The starting design is a 68-residue minibinder that lays three beta strands across a mostly helical patch of its target, a HEPN domain-containing protein from Nitrososphaerota. All structures and outcomes here are computed, and no experiment backs them.

Target sequence: MSASQRAGLREVWKTFREIVADLRGFLETDDYRYVVMAYEKAESLASSKEVVELSGVRDLLENLRHMRDRLEKSGYKLSTLEHGLLAQQAVYVISRSNILATGLEFRFKRARGG

Starting binder: RRSPFRSALLDYISNDGSVYATIYVKKDLRTGRVQVYQHAETSDGSPLTAEQKAEVLRKIEELIREVD

In silico complex, binder last:
């Protein structure tokens, strides 16, 4: 893996960590703006060459898009039940983002060790 | 400025790497109501076994105690 590829993937890894941080902010404060922030970061990832071939990124984007779309449809006002479903989806996205970030960490570790 | 909630988040990987779980627990300090949100999956995509589900449940119980 080239130094340029490694730098690009490190930025992708950082973006996954930021998505996690945003969704933690949503869970802790119930502020839906955090969901929009996470979605926008995921959307920017989708345009990256380093990301287009990563397994699982499309699922991540799909889930965040669904969450954003649900909020837009509701006018950013969800019932208690709907809020709970959104929170559950946020936990799923956090899980997937952490798995993807961990996978990239192993790639970095092997490249450094090698 | 104190939040009316106490919460905890756990990102869990089992010792053998076969189970990943994310668990979020939120307690409303006004009512005492506890909400649990979680996602768990196996590394190979197979359904969690009863033993793996029990392991995740133990982690959930630990987190509930943390916010109590």
């Amino acid at each position: 893996m080239s130094a340029s590829q490694r730098a690009g993937l490190r930025e992708v890894w950082k973006t996954f960590r930021e998505i996690v941080a945003d969704l933690r902010g949503f869970l802790e404060t119930d502020d839906y703006r955090y969901v929009v922030m996470a979605y926008e970061k995921a959307e920017s990832l989708a345009s990256s060459k380093e990301v287009v071939e990563l397994s699982g990124v499309r699922d991540l984007l799909e889930n965040l898009r669904h969450m954003r779309d649900r909020l837009e449809k509701s006018g950013y006002k969800l019932s208690t039940l709907e809020h709970g479903l959104l929170a559950q989806q946020a936990v799923y996205v956090i899980s997937r983002s952490n798995i993807l970030a961990t996978g990239l960490e192993f790639r970095f570790k092997r490249a450094r060790g090698g | 400025r104190r939040s009316p909630f106490r919460s905890a988040l756990l990102d869990y990987i089992s010792n053998d790497g076969s189970v990943y779980a994310t668990i979020y627990v939120k307690k409303d300090l006004r009512t005492g109501r506890v909400q649990v949100y979680q996602h768990a999956e196996t590394s190979d995509g197979s359904p969690l076994t009863a033993e793996q589900k029990a392991e995740v449940l133990r982690k959930i119980e630990e987190l509930i105690r943390e916010v109590d």

The binder's first strand reaches target R24 and N98. The second runs from target L27 and D30 across V91, I94 and S95 to I99, and the third follows a target helix from G84 to I99. Each trial edits the best design so far, called the reference.

Trial 1 changes R to N at position 1, a loop residue with no steady target contact. The binder is predicted to bind much as before. N1 makes no lasting contact either, which may explain the indifference, and the reference stays.

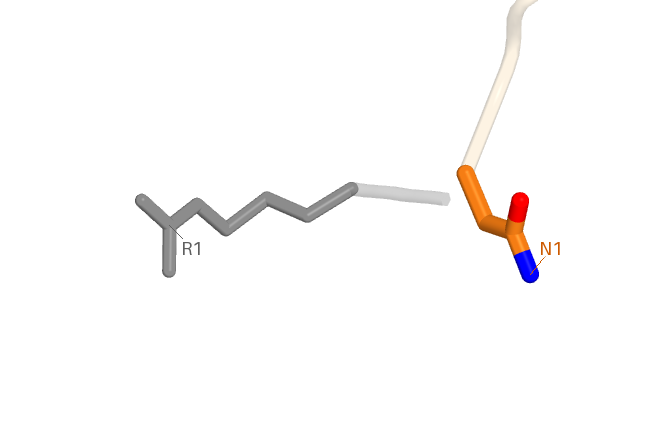
R to N at position 1, with no target residue near enough to draw; close-ups show old side chains in gray, new ones in orange and target residues in blue. Throughout, dashed lines are the polar contacts of just the one model drawn; some don't hold up in repeat predictions, and the text doesn't count them.

Trial 2 changes L to M at position 9, where the leucine rests against target R24. Predicted affinity rises above the reference, and M9 is carried forward. It touches the same arginine, so the contacts offer no clear explanation, though flexible methionine may fit better along the arginine's hydrocarbon stem.

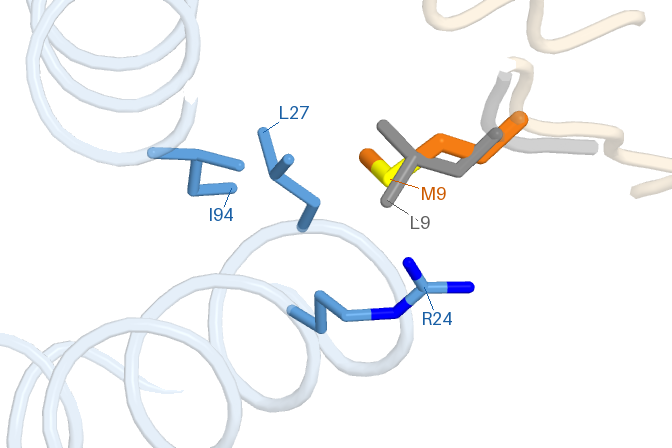
L to M at position 9, with target R24, L27 and I94.

Trial 3 changes Y to F at position 24 and Q to F at position 38. Binder Y24 lies against target L27 and hydrogen-bonds to its backbone, while binder Q38 bonds through its own backbone to target Q88. The computed outcome is a gain, and both edits join the reference. F24 gives up the hydrogen bond but touches target E28 as well as L27. F38 keeps the backbone bond, and binder D11 settles against target N98. A less polar ring may suit the surface around L27, but neither edit can be credited alone.

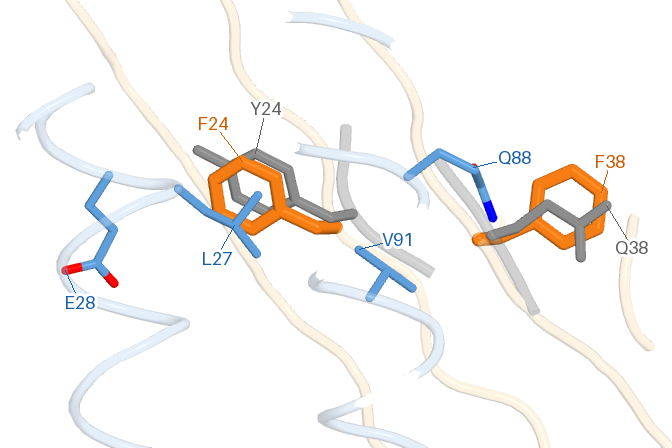
Y to F at position 24 and Q to F at position 38, with target L27, E28, Q88 and V91.

Trial 4 changes F to W at position 24 and E to I at position 41. Binder F24 touches target L27 and E28, while binder E41 forms a salt bridge with target R96 and leans on I99. The pair is predicted to hinder binding severely and is dropped. W24 keeps both neighbors, but I41 only grazes R96 and I99. Binder H39 gains a hydrogen bond to target S95, while binder D11 and T22 lose close contact with target N98 and I94, respectively. The missing salt bridge is a plausible cause, though the bulkier ring may contribute.

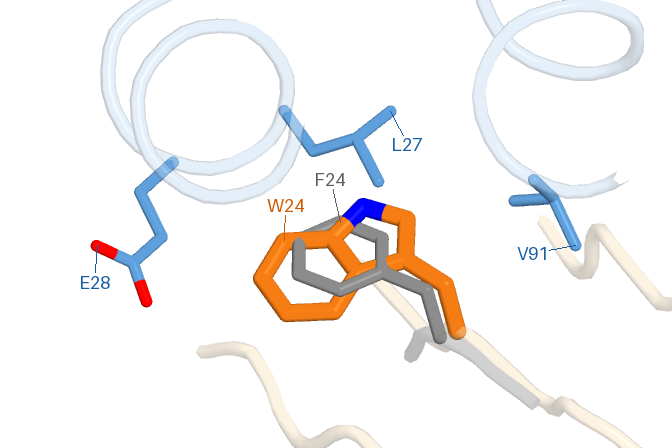
F to W at position 24, with target L27, E28 and V91.

Trial 5 changes F to N at position 38 and H to S at position 39. Binder F38 makes the backbone bond to target Q88, and H39 sits against target Y92 and S95. The prediction is impaired binding, so the reference stands. N38 preserves the bond, while S39 touches target V91 and Y92 but leaves S95. Serine may cover this helix less well, and asparagine may support the strand less well than phenylalanine.

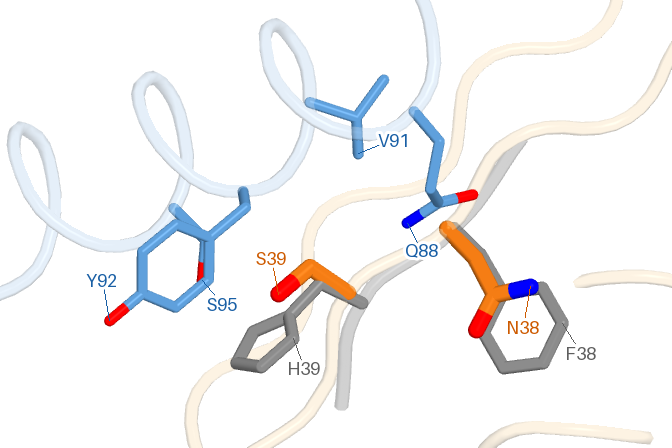
F to N at position 38 and H to S at position 39, with target Q88, V91, Y92 and S95.

Trial 6 changes E to K at position 41, the binder's partner for target R96 and a neighbor of I99. The binder is expected to bind less avidly, and the edit is discarded. K41 puts a positive charge near R96 and no longer rests on I99. Repulsion in place of attraction is the likely reason, and together with trial 4 this suggests that the acid matters.

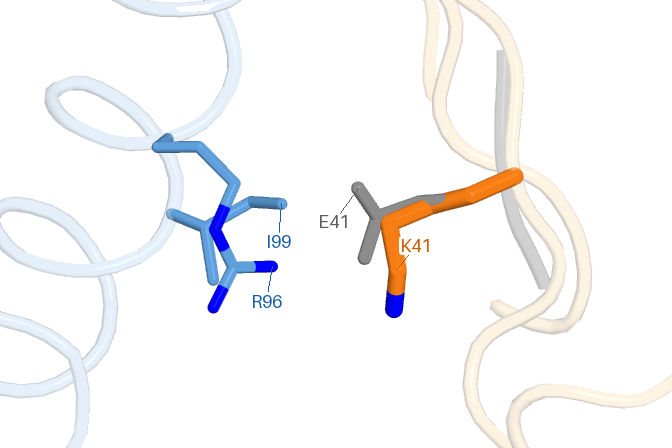
E to K at position 41, with target R96 and I99.

Trial 7 changes K to E at position 26, where the lysine forms a salt bridge with target D30 and a hydrogen bond to the backbone of target L27. Predicted affinity stays level with the reference, which keeps K26. E26 has no stable contact, and binder D11 and F24 ease away from target N98 and E28, respectively. However, binder R1 now pairs with D30 and touches target H83. This substitute salt bridge may offset the losses.

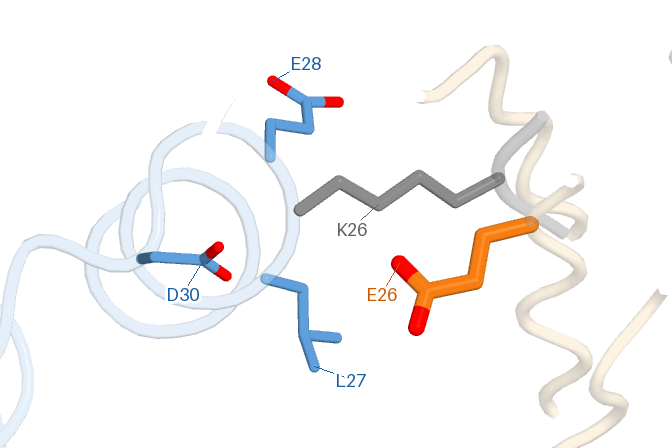
K to E at position 26, with target L27, E28 and D30.

Trial 8 changes R to P at position 2, F to T at position 5 and Q to N at position 35. None of the old residues touches the target steadily. The computed result is a gain, and all three enter the reference. P2 and N35 make no lasting contact, T5 brushes target E28, and binder K26 adds a hydrogen bond to the E28 backbone. The strands may sit a little better, but the contacts do not single out a responsible edit.

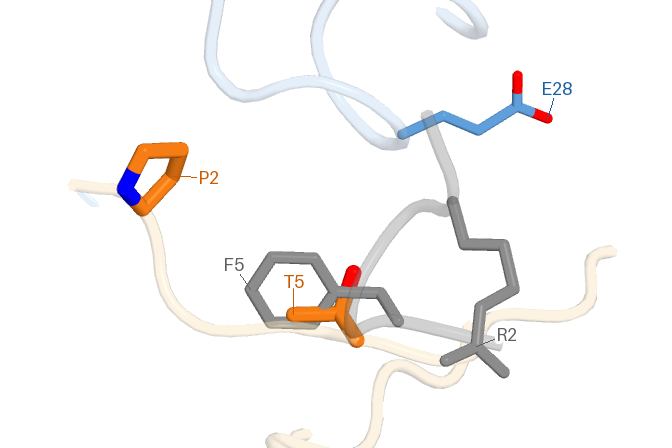
R to P at position 2 and F to T at position 5, with target E28.

Trial 9 changes V to I at position 34, a third-strand residue without a regular target partner. The edit is modelled as neutral for binding and is not kept. I34 has no partner either, so its extra carbon probably adds nothing to the interface.

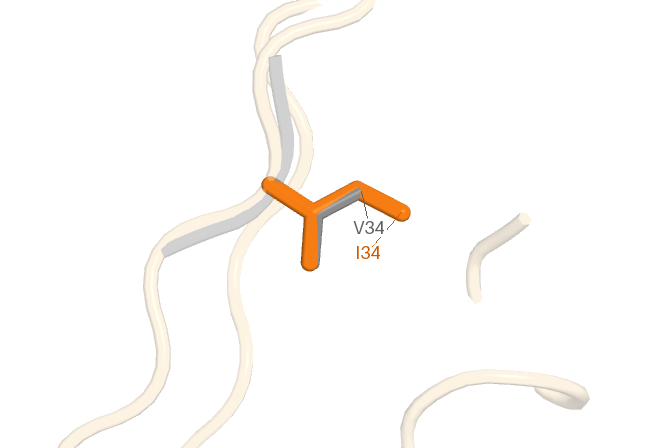
V to I at position 34, with no target residue close enough to show.

Trial 10 changes T to D at position 22, where the threonine nestles against target V91, I94 and S95. The prediction is a wash, and T22 remains. D22 loses V91, keeps the other two and hydrogen-bonds to target S95 and N98. The polar gains may just balance the lost nonpolar contact.

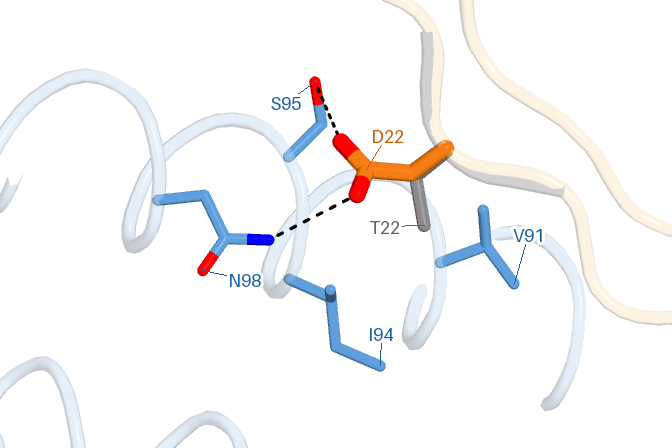
T to D at position 22, with target V91, I94, S95 and N98.

Trial 11 changes T to V at position 5 and S to I at position 7, both of which lightly touch target E28. The binder is predicted to bind less tightly, so neither edit survives. V5 loses its contact, I7 presses against E28, and binder D11 gains a salt bridge with target R24. Replacing two hydroxyl groups with hydrocarbon may leave the charged E28 in less favorable surroundings.

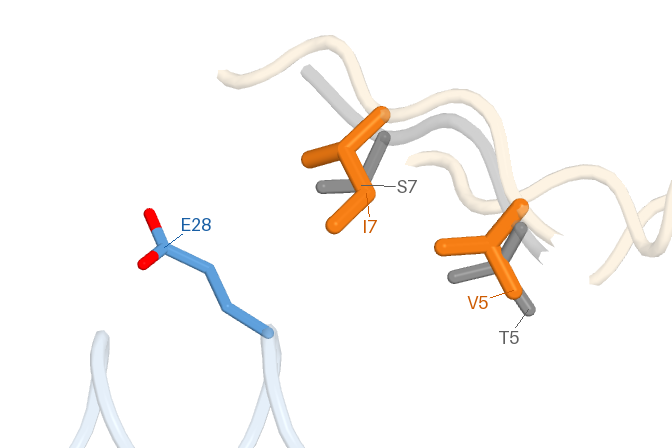
T to V at position 5 and S to I at position 7, with target E28.

Trial 12 changes T to Q at position 22, again beside target V91, I94 and S95. Expected affinity matches the reference, which is unchanged. Q22 keeps all three contacts and adds a hydrogen bond to target N98. As with aspartate, the new bond may only repay the cost of taking a polar group out of water.

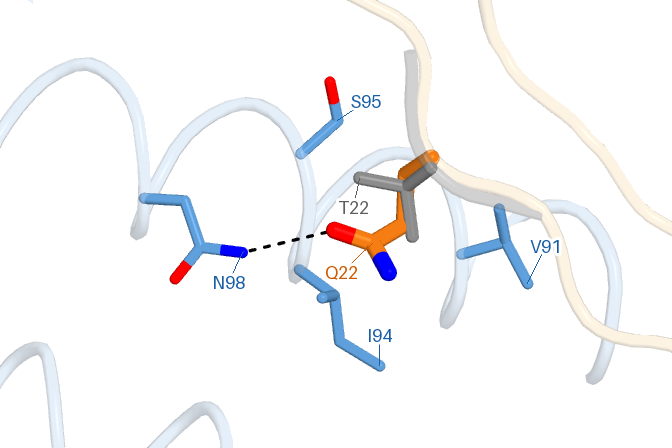
T to Q at position 22, with target V91, I94, S95 and N98.

Trial 13 changes R to K at position 33 and E to R at position 66, in the binder's third strand and helix. Neither old residue holds a target contact. The computed outcome is even, and the reference stays. K33 only skims target T80 and R66 has no steady partner, probably too little to matter.

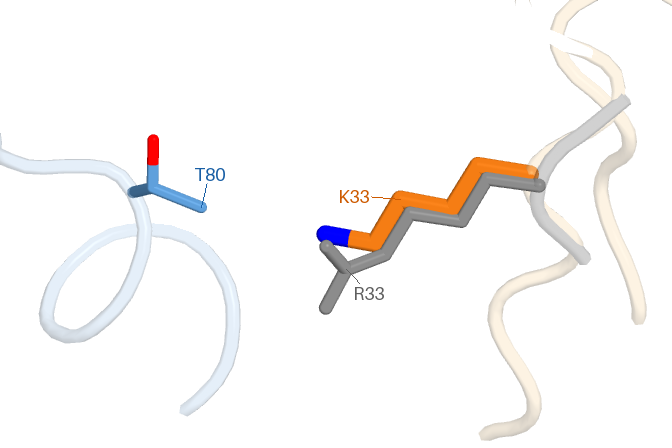
R to K at position 33, with target T80.

Trial 14 changes S to P at position 3, a loop residue with no persistent target contact. The edit is predicted to leave binding about the same and is set aside. P3 also stays clear, so any stiffening of the loop seems to matter little.

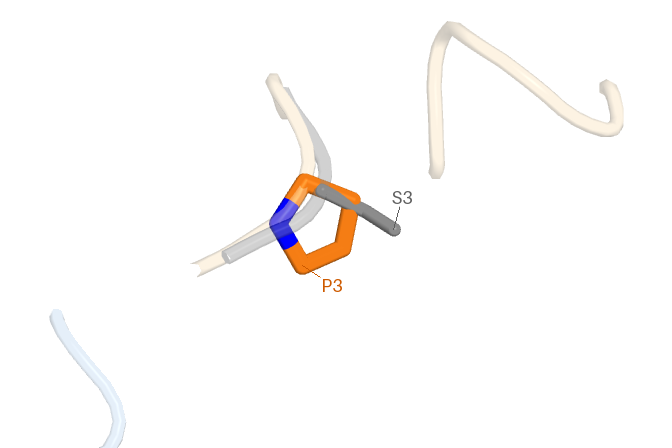
S to P at position 3, with no target residue within drawing range.

Trial 15 changes M to R at position 9, Y to S at position 20 and F to Y at position 24. The old residues touch, in turn, target R24, target I99, and target L27 and E28. The prediction is a large impairment, and the reference holds. Binder R9 still lies against target R24, now bringing like charges together, and S20 hardly reaches I99. Binder Y24 regains its bond to the L27 backbone, it and binder S7 hydrogen-bond to E28, and binder D11 pairs with R24. Repulsion and lost nonpolar coverage plausibly outweigh these additions.

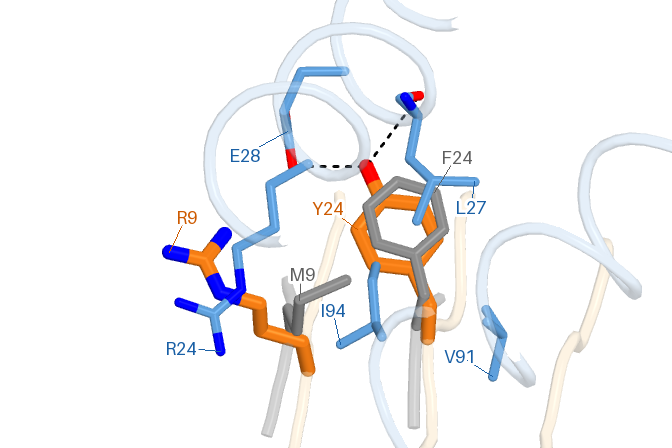
M to R at position 9 and F to Y at position 24, with target R24, L27, E28, V91 and I94.

Trial 16 changes Y to M at position 20, K to N at position 26 and Y to I at position 37. Binder Y20 covers target I99, K26 bonds to target D30 and the backbone of L27 and E28, and Y37 spans target G84, A87, Q88 and V91. Predicted affinity sinks far below the reference, and the edits are rejected. M20 still meets I99, but binder E41 no longer does. N26 has no stable partner, and I37 misses G84. Several small losses may add up, with no replacement partner for D30 this time.

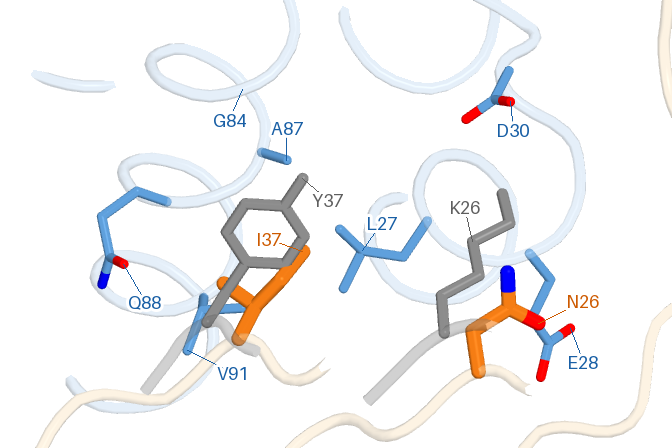
K to N at position 26 and Y to I at position 37, with target L27, E28, D30, G84, A87, Q88 and V91.

Trial 17 changes S to T at position 7 and E to R at position 66. Binder S7 brushes target E28, while E66 has no steady contact. The computed outcome is a wash, and neither edit is kept. T7 lies against E28 and hydrogen-bonds to it, and R66 again finds no partner. Keeping a hydroxyl seems compatible with this acidic neighbor, though the added bond brings no evident benefit.

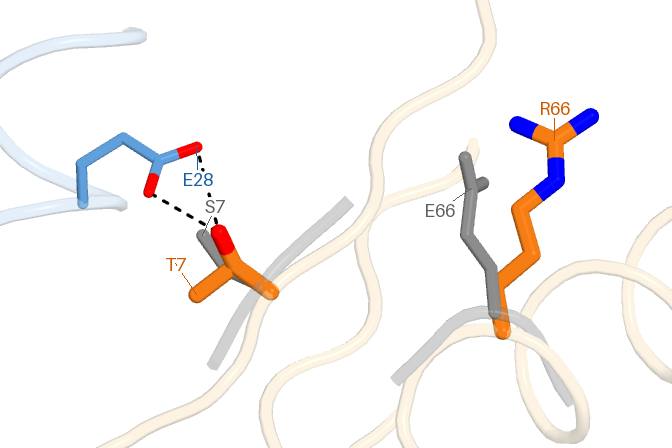
S to T at position 7 and E to R at position 66, with target E28.

The best design is the reference from trial 8, which differs from the start by P2, T5, M9, F24, N35 and F38. It is predicted to bind far better than the starting design, and its interface is modelled with confidence.

Final binder: RPSPTRSAMLDYISNDGSVYATIFVKKDLRTGRVNVYFHAETSDGSPLTAEQKAEVLRKIEELIREVD

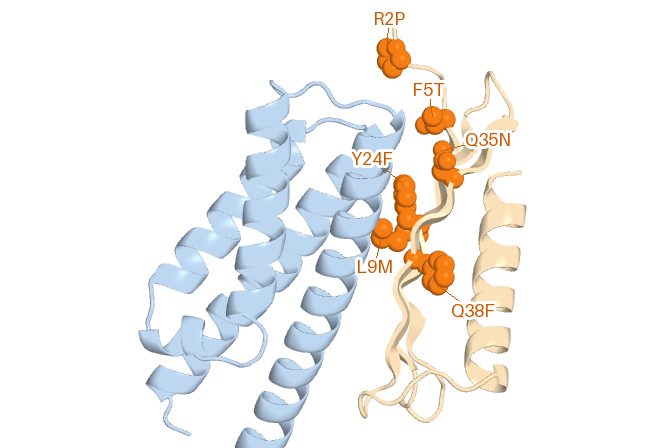
The final complex, with the target in pale blue, the binder in pale orange and the side chains that differ from the start as orange spheres.

The predictions favor a binder that covers this target's nonpolar surfaces and respects its charges. The clearest single-edit evidence supports methionine at binder position 9, beside target R24, and glutamate at 41, opposite target R96. Grouped edits more tentatively favor tyrosine at binder position 20 over target I99, phenylalanine at 24 by L27 and E28, tyrosine at 37 along G84 to V91, and histidine at 39 against Y92 and S95. Binder position 38 bonds to target Q88 through its backbone, with phenylalanine in the best design, and binder D11 bonds to target N98.

Target D30 appears to want a positive partner, supplied here by binder K26. Binder position 22 accepts threonine, aspartate or glutamine, and positions 5 and 7 seem best left small and polar near target E28. The predictions argue against positive charges beside target R24 or R96 and against shrinking the rings that cover the interface. They also suggest that an extra hydrogen bond is not, by itself, a reason to expect tighter binding.